User: A nanobody has to pay for stripping water from a protein surface by matching its shape, greasy patches and charges. How can one do that on this co-chaperone DjlA N-terminal domain-containing protein from unclassified Bacteroidota?

Target sequence: MNLIKLTSTHYFGFLYLAFAHLTDGIYTREEQLTIWKLIKNWTGSEITKGEFAHVMDEVMEWYKHTMDQEDFEEEVFDIARRINEYVWFDKEKRIESLKNLKTIALADNRYIKNEKIWIKKIAQIWEIDLRALKNILTE

Starting nanobody, numbered sequentially along the chain: QVQLQESGGGLVEAGGSLRLSCLGSGLYSSLESVGWFRQAPGKEREFVASILLTSRYTNYADSVKGRFTISRDNAKNTVYLQMSSLKPEDTAVYYCAGQDRSANLVWGQGTQVTVSS

In silico complex, binder last:
């Protein structure tokens, strides 16, 4: 019997959703498919599309309950810290995830400033050096 | 290394309210989540509600949704269960449980909640 058991899919789902929803708060089918493609390619991910959809329903409820809280930004960074505790989350995956966050943030060309600041903070949490970060942000 | 202590149980009339507290001591920061279980006489222990200590993610059993609210105060190492609209079938010993990242569980000793009709 277990209490709460969130998976890496929940944490990455929330993280990517937070960047997608900075624009207008709408979770579209296109965003769901985009997040699915980004998560399903990870080592150790054996989640089906149907299982992913169920996880994202839970993530959306979580997001809706937290997005208006004064500490929402720190929750995003705490999730990044939790992700960094996975042994399989090595430097290459950290860089790929930062690129994914940038791609999601730039999908509609509106939230460059705030999302750039968040990407920089997450890069610090994941211990990504300044040169690698500059390459990610200029690609 | 983590100890959990429940309080706030007691006797209450149907329709009433109680607030349970779960106070942690020792290596409380090692816990990832805290929750509540309950056990009525002659029944198996059942899940009630849980909360992550590092986020606002919560989960509830269907039987308590809308009536019970779990919350936390990490500065006080405390998790609360606010119970409202209590029914006689909510009568049970309520246990606080904590789970670390390795899925190890720590249990409190339990607190009795009795709801009279």
């Amino acid at each position: 019997m277990n209490l709460i058991k969130l998976t890496s899919t929940h944490y990455f789902g929330f993280l990517y959703l937070a960047f997608a929803h900075l624009t207008d708060g709408i979770y579209t089918r296109e965003e769901q498919l985009t997040i699915w493609k980004l998560i399903k390619n990870w080592t150790g991910s054996e989640i089906t599309k149907g299982e992913f959809a169920h996880v994202m329903d839970e993530v959306m409820e979580w997001y809706k309950h937290t997005m208006d809280q004064e500490d929402f930004e720190e929750e995003v960074f705490d999730i990044a810290r939790r992700i960094n505790e996975y042994v399989w989350f090595d430097k290459e995956k950290r860089i790929e995830s930062l690129k994914n966050l940038k791609t999601i943030a730039l999908a509609d060309n509106r939230y460059i400033k705030n999302e750039k600041i968040w990407i920089k903070k997450i890069a610090q949490i994941w211990e990504i050096d300044l040169r690698a970060l500059k390459n990610i942000l200029t690609e | 290394q983590v100890q959990l202590q429940e309080s706030g149980g007691g006797l209450v009339e149907a329709g009433g309210s109680l607030r349970l507290s779960c106070l942690g001591s020792g290596l409380y920061s090692s816990l990832e989540s805290v929750g509540w279980f309950r056990q009525a006489p002659g029944k198996e222990r059942e899940f009630v509600a849980s909360i992550l200590l590092t986020s606002r993610y919560t989960n509830y059993a269907d039987s308590v949704k809308g009536r019970f609210t779990i919350s936390r105060d990490n500065a006080k190492n405390t998790v609360y269960l606010q119970m409202s609209s209590l029914k006689p079938e909510d009568t049970a010993v309520y246990y606080c449980a904590g789970q670390d990242r390795s899925a190890n569980l720590v249990w409190g000793q339990g607190t009795q909640v009795t709801v009279s009709s």

Expert: Every structure and outcome here is inferred from computer modelling, with nothing measured. The starting nanobody has no reliable predicted pose. Each design swaps binder residues in the best sequence so far, the template.

User: Does Arg101Glu in CDR3 gain or lose affinity?

Expert: It loses predicted affinity. Neither charge yields a dependable pose, so no contact explains the drop.

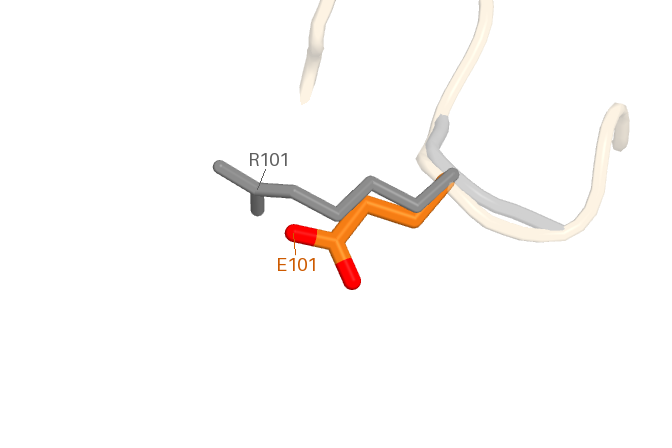
Arg101Glu, with the old binder laid onto the new pose, old side chain gray and new orange; target residues, blue elsewhere, are too distant to draw. Only one of the repeated predictions is pictured each time, with dashes for its possible hydrogen bonds; only those that persist from model to model count as bonds in the text.

User: Does binding rise after Gly35Trp in CDR1 and Tyr57Phe in CDR2?

Expert: No, predicted binding falls. One adds bulk and the other removes a hydroxyl, but the pose stays uncertain, as does the cause.

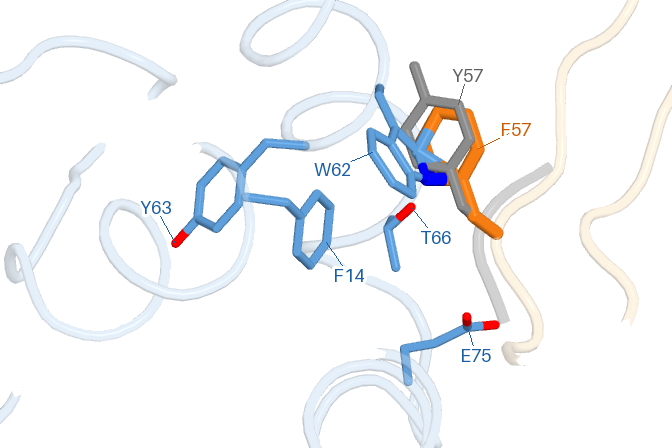
Tyr57Phe, with the old binder overlaid on the new pose, and target Phe14, Trp62, Tyr63, Thr66 and Glu75.

User: Would Ser50Lys in CDR2 loosen the grip?

Expert: Yes, the modelled grip loosens. A long cation replaces a small polar group, again with no trustworthy contacts to interpret.

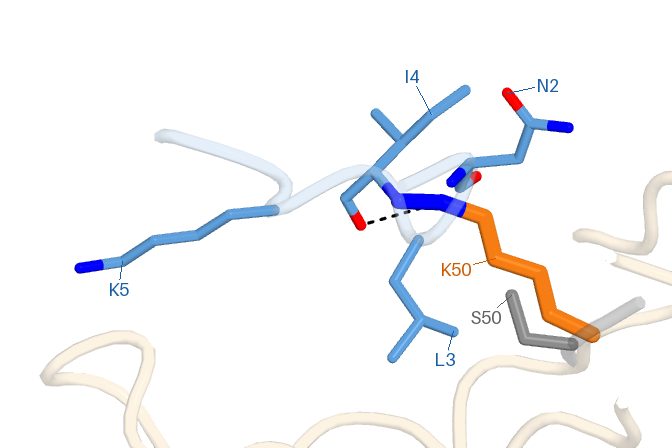
Ser50Lys with target Asn2, Leu3, Ile4 and Lys5.

User: Should Arg56Gly and Tyr57Phe in CDR2, plus Arg101Pro, bind worse?

Expert: Yes, worse in the prediction. Two positive charges go and backbone flexibility changes, without a pose emerging. The template is still the starting sequence.

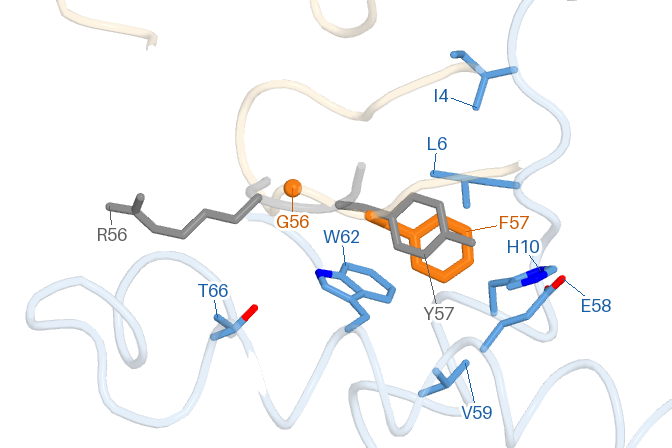
Tyr57Phe and Arg56Gly with target residues including Ile4, Leu6 and Trp62.

User: Does Leu52Phe in CDR2 leave binding unchanged?

Expert: No, predicted binding goes up sharply, and this becomes the template. A credible pose appears, with Phe52 against target Ile4, Lys5 and Leu6. The broad ring probably anchors the binder on this largely greasy N-terminal stretch.

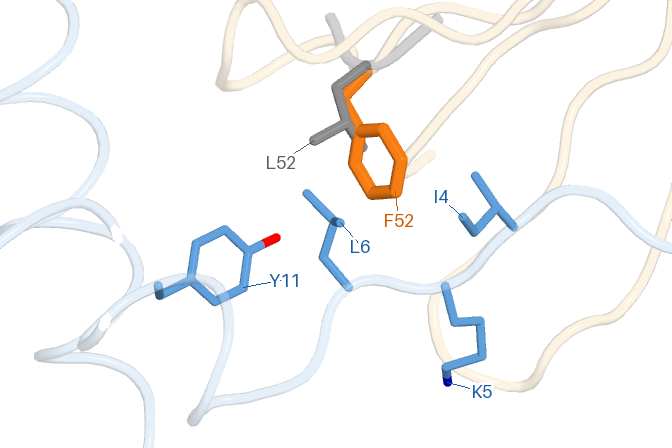
Leu52Phe with target Ile4, Lys5, Leu6 and Tyr11.

User: Do Phe52Leu and Thr58Ile, both in CDR2, gain or lose affinity?

Expert: They lose much predicted affinity, and the pose dissolves. Thr58 only grazes target His65 in the template, so losing the ring's packing is the likelier cause, though the swaps are not separated.

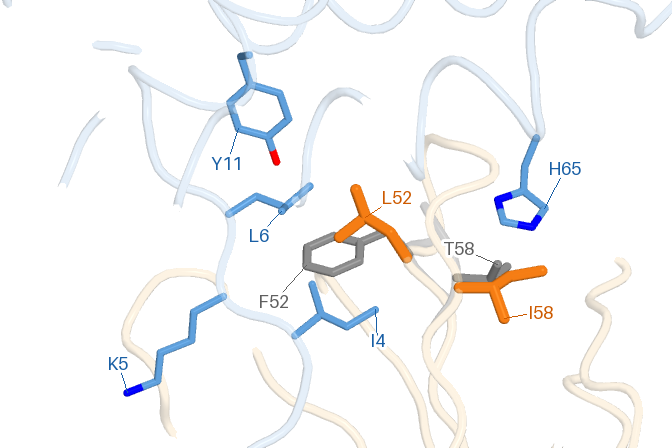
Phe52Leu and Thr58Ile with target Ile4, Lys5, Leu6, Tyr11 and His65.

User: Does binding rise after Glu32Gln, Arg56His and Ala103Thr, one in each CDR?

Expert: No, computed binding falls steeply, leaving no reliable pose. In the template, Glu32 pairs with target Arg82, Arg56 pairs with target Asp71, Glu75 and Asp78, and Ala103 brushes target Asn2. Losing salt bridges from both charged residues may be too costly.

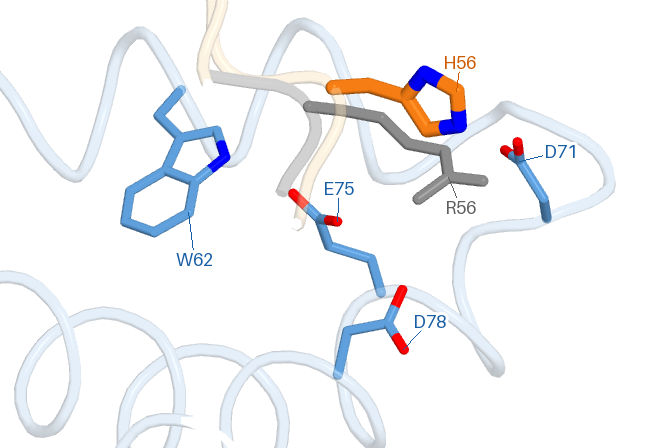
Arg56His, laid onto the earlier pose, with target Trp62, Asp71, Glu75 and Asp78.

User: Would Phe52Gly with Tyr57Arg loosen the grip?

Expert: Yes, the predicted grip loosens greatly and the pose is lost. Both rings cover target Ile4 and Leu6 in the template, with Tyr57 also reaching Trp62. Glycine and a charged arginine are presumably poor substitutes on that nonpolar patch.

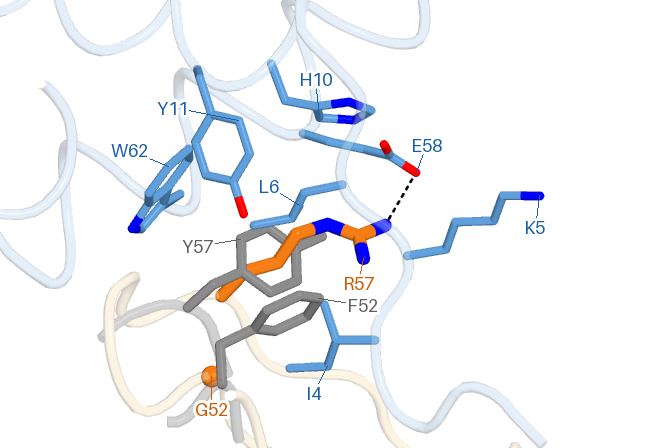
Tyr57Arg and Phe52Gly with target residues including Ile4, Leu6 and Trp62.

User: Should Leu53Arg in CDR2 bind worse?

Expert: Yes, far worse in the model, with no dependable pose. Leu53 has no steady contact to lose. Perhaps the new charge is unwelcome near target Arg82, which already has the binder's Arg101 close by.

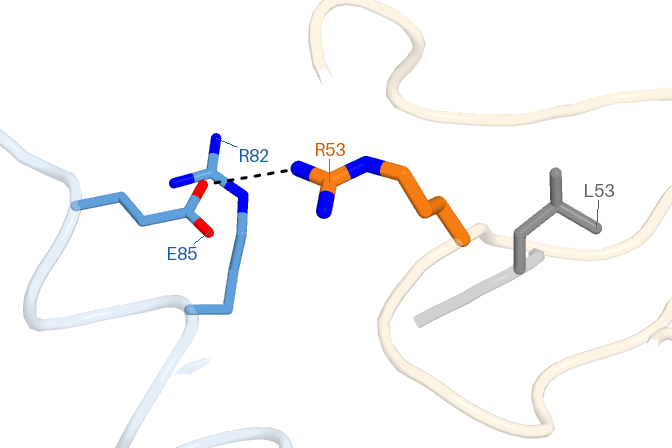
Leu53Arg with target Arg82 and Glu85.

User: Do Phe52Leu, Leu53Arg and Arg101Glu together leave binding unchanged?

Expert: No, predicted binding goes up, giving a new template. Leu52 still covers target Ile4 and Leu6. Arg101 had paired with target Glu85 while crowding Arg82. Glu101 instead forms a salt bridge with Arg82 and hydrogen bonds to target Tyr86 and the Ser8 backbone. Arg53 takes over the Glu85 pairing, though it too lies near Arg82.

Each swap appeared in a losing design earlier, so context matters. The charges plausibly cooperate, but no single swap can take the credit.

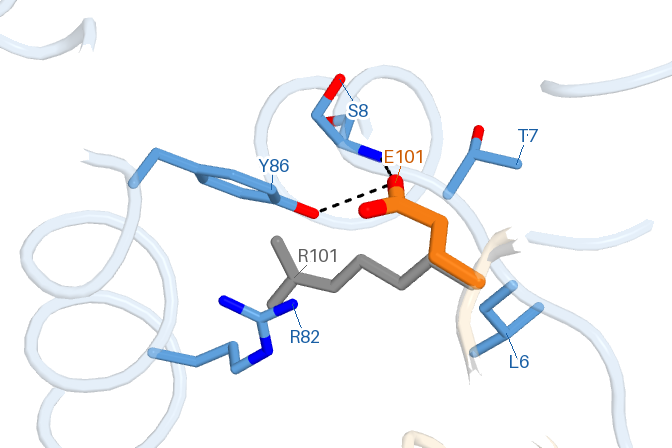
Arg101Glu, with the old binder overlaid on the new pose, and target Leu6, Thr7, Ser8, Arg82 and Tyr86.

User: Does Arg56Ser gain or lose affinity?

Expert: Neither; predicted affinity is about the same, and the template stays. Serine gives up the salt bridges to target Asp71, Glu75 and Asp78, but keeps the backbone hydrogen bond to Glu75 and adds one from its hydroxyl. That may be enough compensation here.

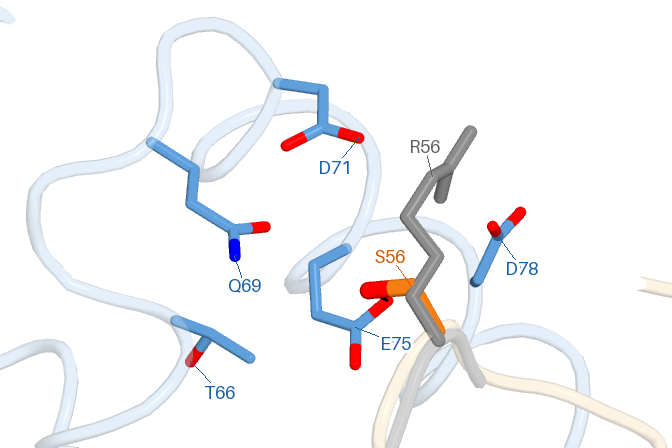
Arg56Ser with target Thr66, Gln69, Asp71, Glu75 and Asp78.

User: Does binding rise after Ile51Phe in CDR2 and Arg56Asn?

Expert: No, modelled binding plunges and the pose becomes unreliable. Ile51 only skims target Ile4, so a ring there might disturb the loop itself. Asparagine also removes the charge facing the target's acidic cluster. Either could be responsible.

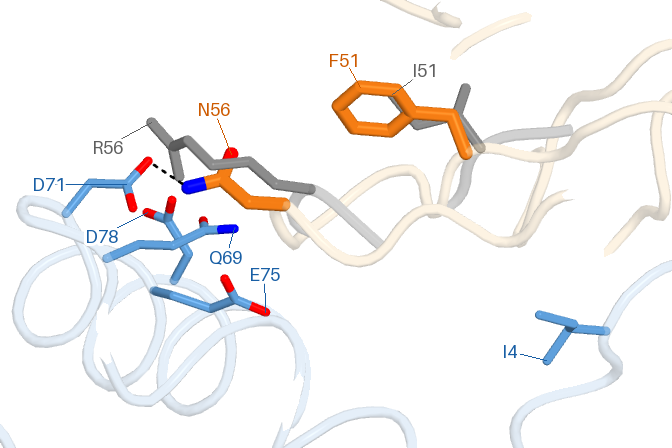
Arg56Asn and Ile51Phe with target Ile4, Gln69, Asp71, Glu75 and Asp78.

User: Would Glu32Tyr, with Ala97Val in CDR3, loosen the grip?

Expert: Yes, the expected grip is far looser, with no settled pose. Glu32 holds target Tyr11 by a hydrogen bond and Arg82 by a salt bridge, which tyrosine cannot supply. Ala97 hardly reaches target Leu3, but valine's extra bulk could also contribute.

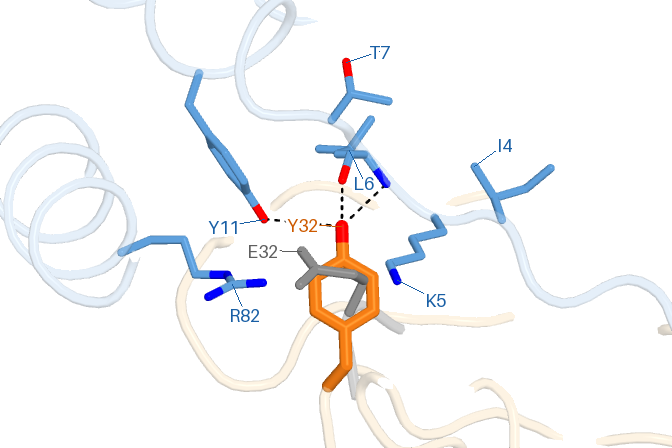
Glu32Tyr with target residues including Leu6, Tyr11 and Arg82.

User: Should Val34Ser in CDR1 with Asn59Gln in CDR2 bind worse?

Expert: No, it is predicted to bind better and becomes the template. Position 34 only grazes target Leu3 either way, while the longer Gln59 rests on target Met1 instead of Ile4. Binder Glu32 gains packing on target Leu6, Leu52 reaches Trp62, and Thr54 hydrogen bonds to Tyr11, while some packing on Leu3 and Ile4 goes. This suggests a small reseating of the binder.

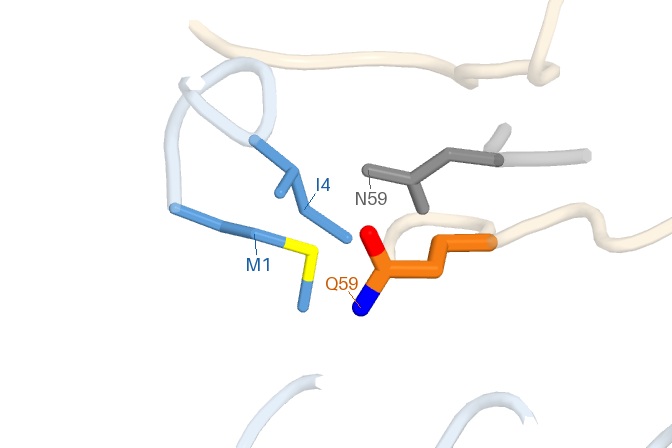
Asn59Gln with target Met1 and Ile4.

User: Do Tyr28Phe in CDR1 and Ser55Ala in CDR2 leave binding unchanged?

Expert: No, predicted binding goes up, and both swaps enter the template. Position 28 has no steady contact before or after, and Ala55 loses serine's hydrogen bonds to target Trp62 and Glu75. Binder Thr54 switches its hydrogen bond from target Tyr11 to Glu75, Arg53 packs against Arg82, and Arg56 loses its backbone bond to Glu75. These trades do not clearly explain the gain.

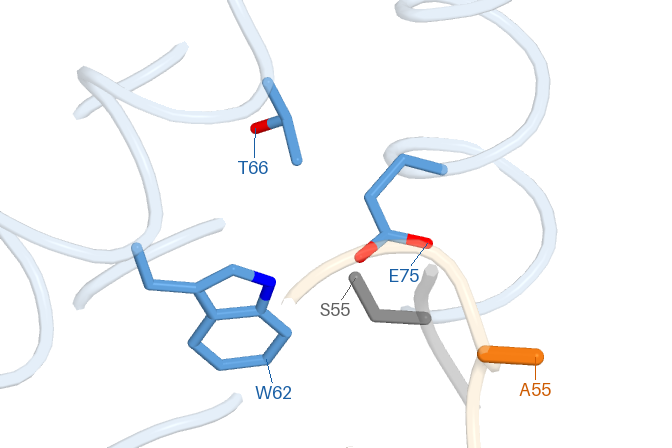
Ser55Ala with target Trp62, Thr66 and Glu75.

User: Does Arg56Asn alone gain or lose affinity?

Expert: It loses a great deal of predicted affinity. Arg56 bridges to target Asp71, Glu75 and Asp78, packs along Glu74 and Glu75, and makes a backbone hydrogen bond to His65. Asn56 manages only a hydrogen bond to Asp71. Since serine was tolerated in an earlier template, charge may not be the whole story: staying engaged with Glu75 could be what matters.

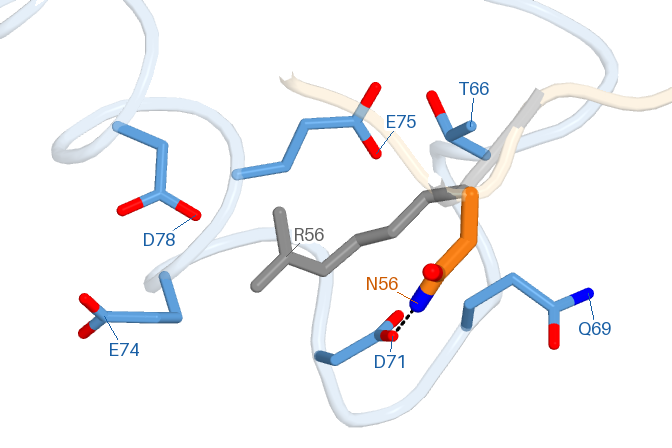
Arg56Asn with target Thr66, Gln69, Asp71, Glu74, Glu75 and Asp78.

User: Which design is best overall?

Expert: The template carrying Tyr28Phe, Val34Ser, Leu53Arg, Ser55Ala, Asn59Gln and Arg101Glu. It is predicted to bind far better than the start, with a confidently modelled interface.

Final sequence: QVQLQESGGGLVEAGGSLRLSCLGSGLFSSLESSGWFRQAPGKEREFVASILRTARYTQYADSVKGRFTISRDNAKNTVYLQMSSLKPEDTAVYYCAGQDESANLVWGQGTQVTVSS

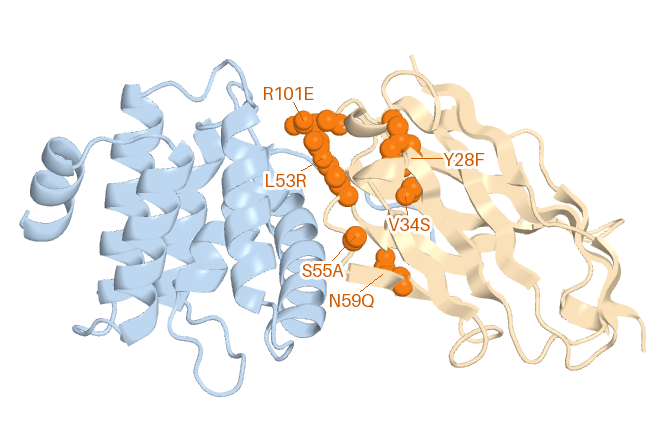
The final complex, target pale blue and binder pale orange, with side chains that differ from the start as orange spheres.

User: What does this target want from a binder?

Expert: The predictions favor nonpolar cover for the target's N-terminal stretch and nearby Trp62. Binder Leu52 and Tyr57 cover target Ile4 and Trp62, while framework Phe37 and Phe47, along with Gln59, meet the target's first residues. Position 52 suits a hydrophobic side chain: phenylalanine with the original charges, though leucine serves once they are rearranged.

Around that patch, they favor matched charges. Binder Glu32 and Glu101 share target Arg82 and hydrogen bond to Tyr11 and Tyr86 respectively, and Arg53 pairs with target Glu85. Binder Arg56 faces the target's Asp71, Glu75 and Asp78, with Thr54 also holding Glu75; serine at 56 is a tolerated alternative in the one template tried.

They disfavor asparagine at 56, and adding Arg53 or Glu101 without the other. Replacing Glu32 or stripping the hydrophobic side chains at 52 and 57 also looks risky, although that evidence comes only from combined swaps.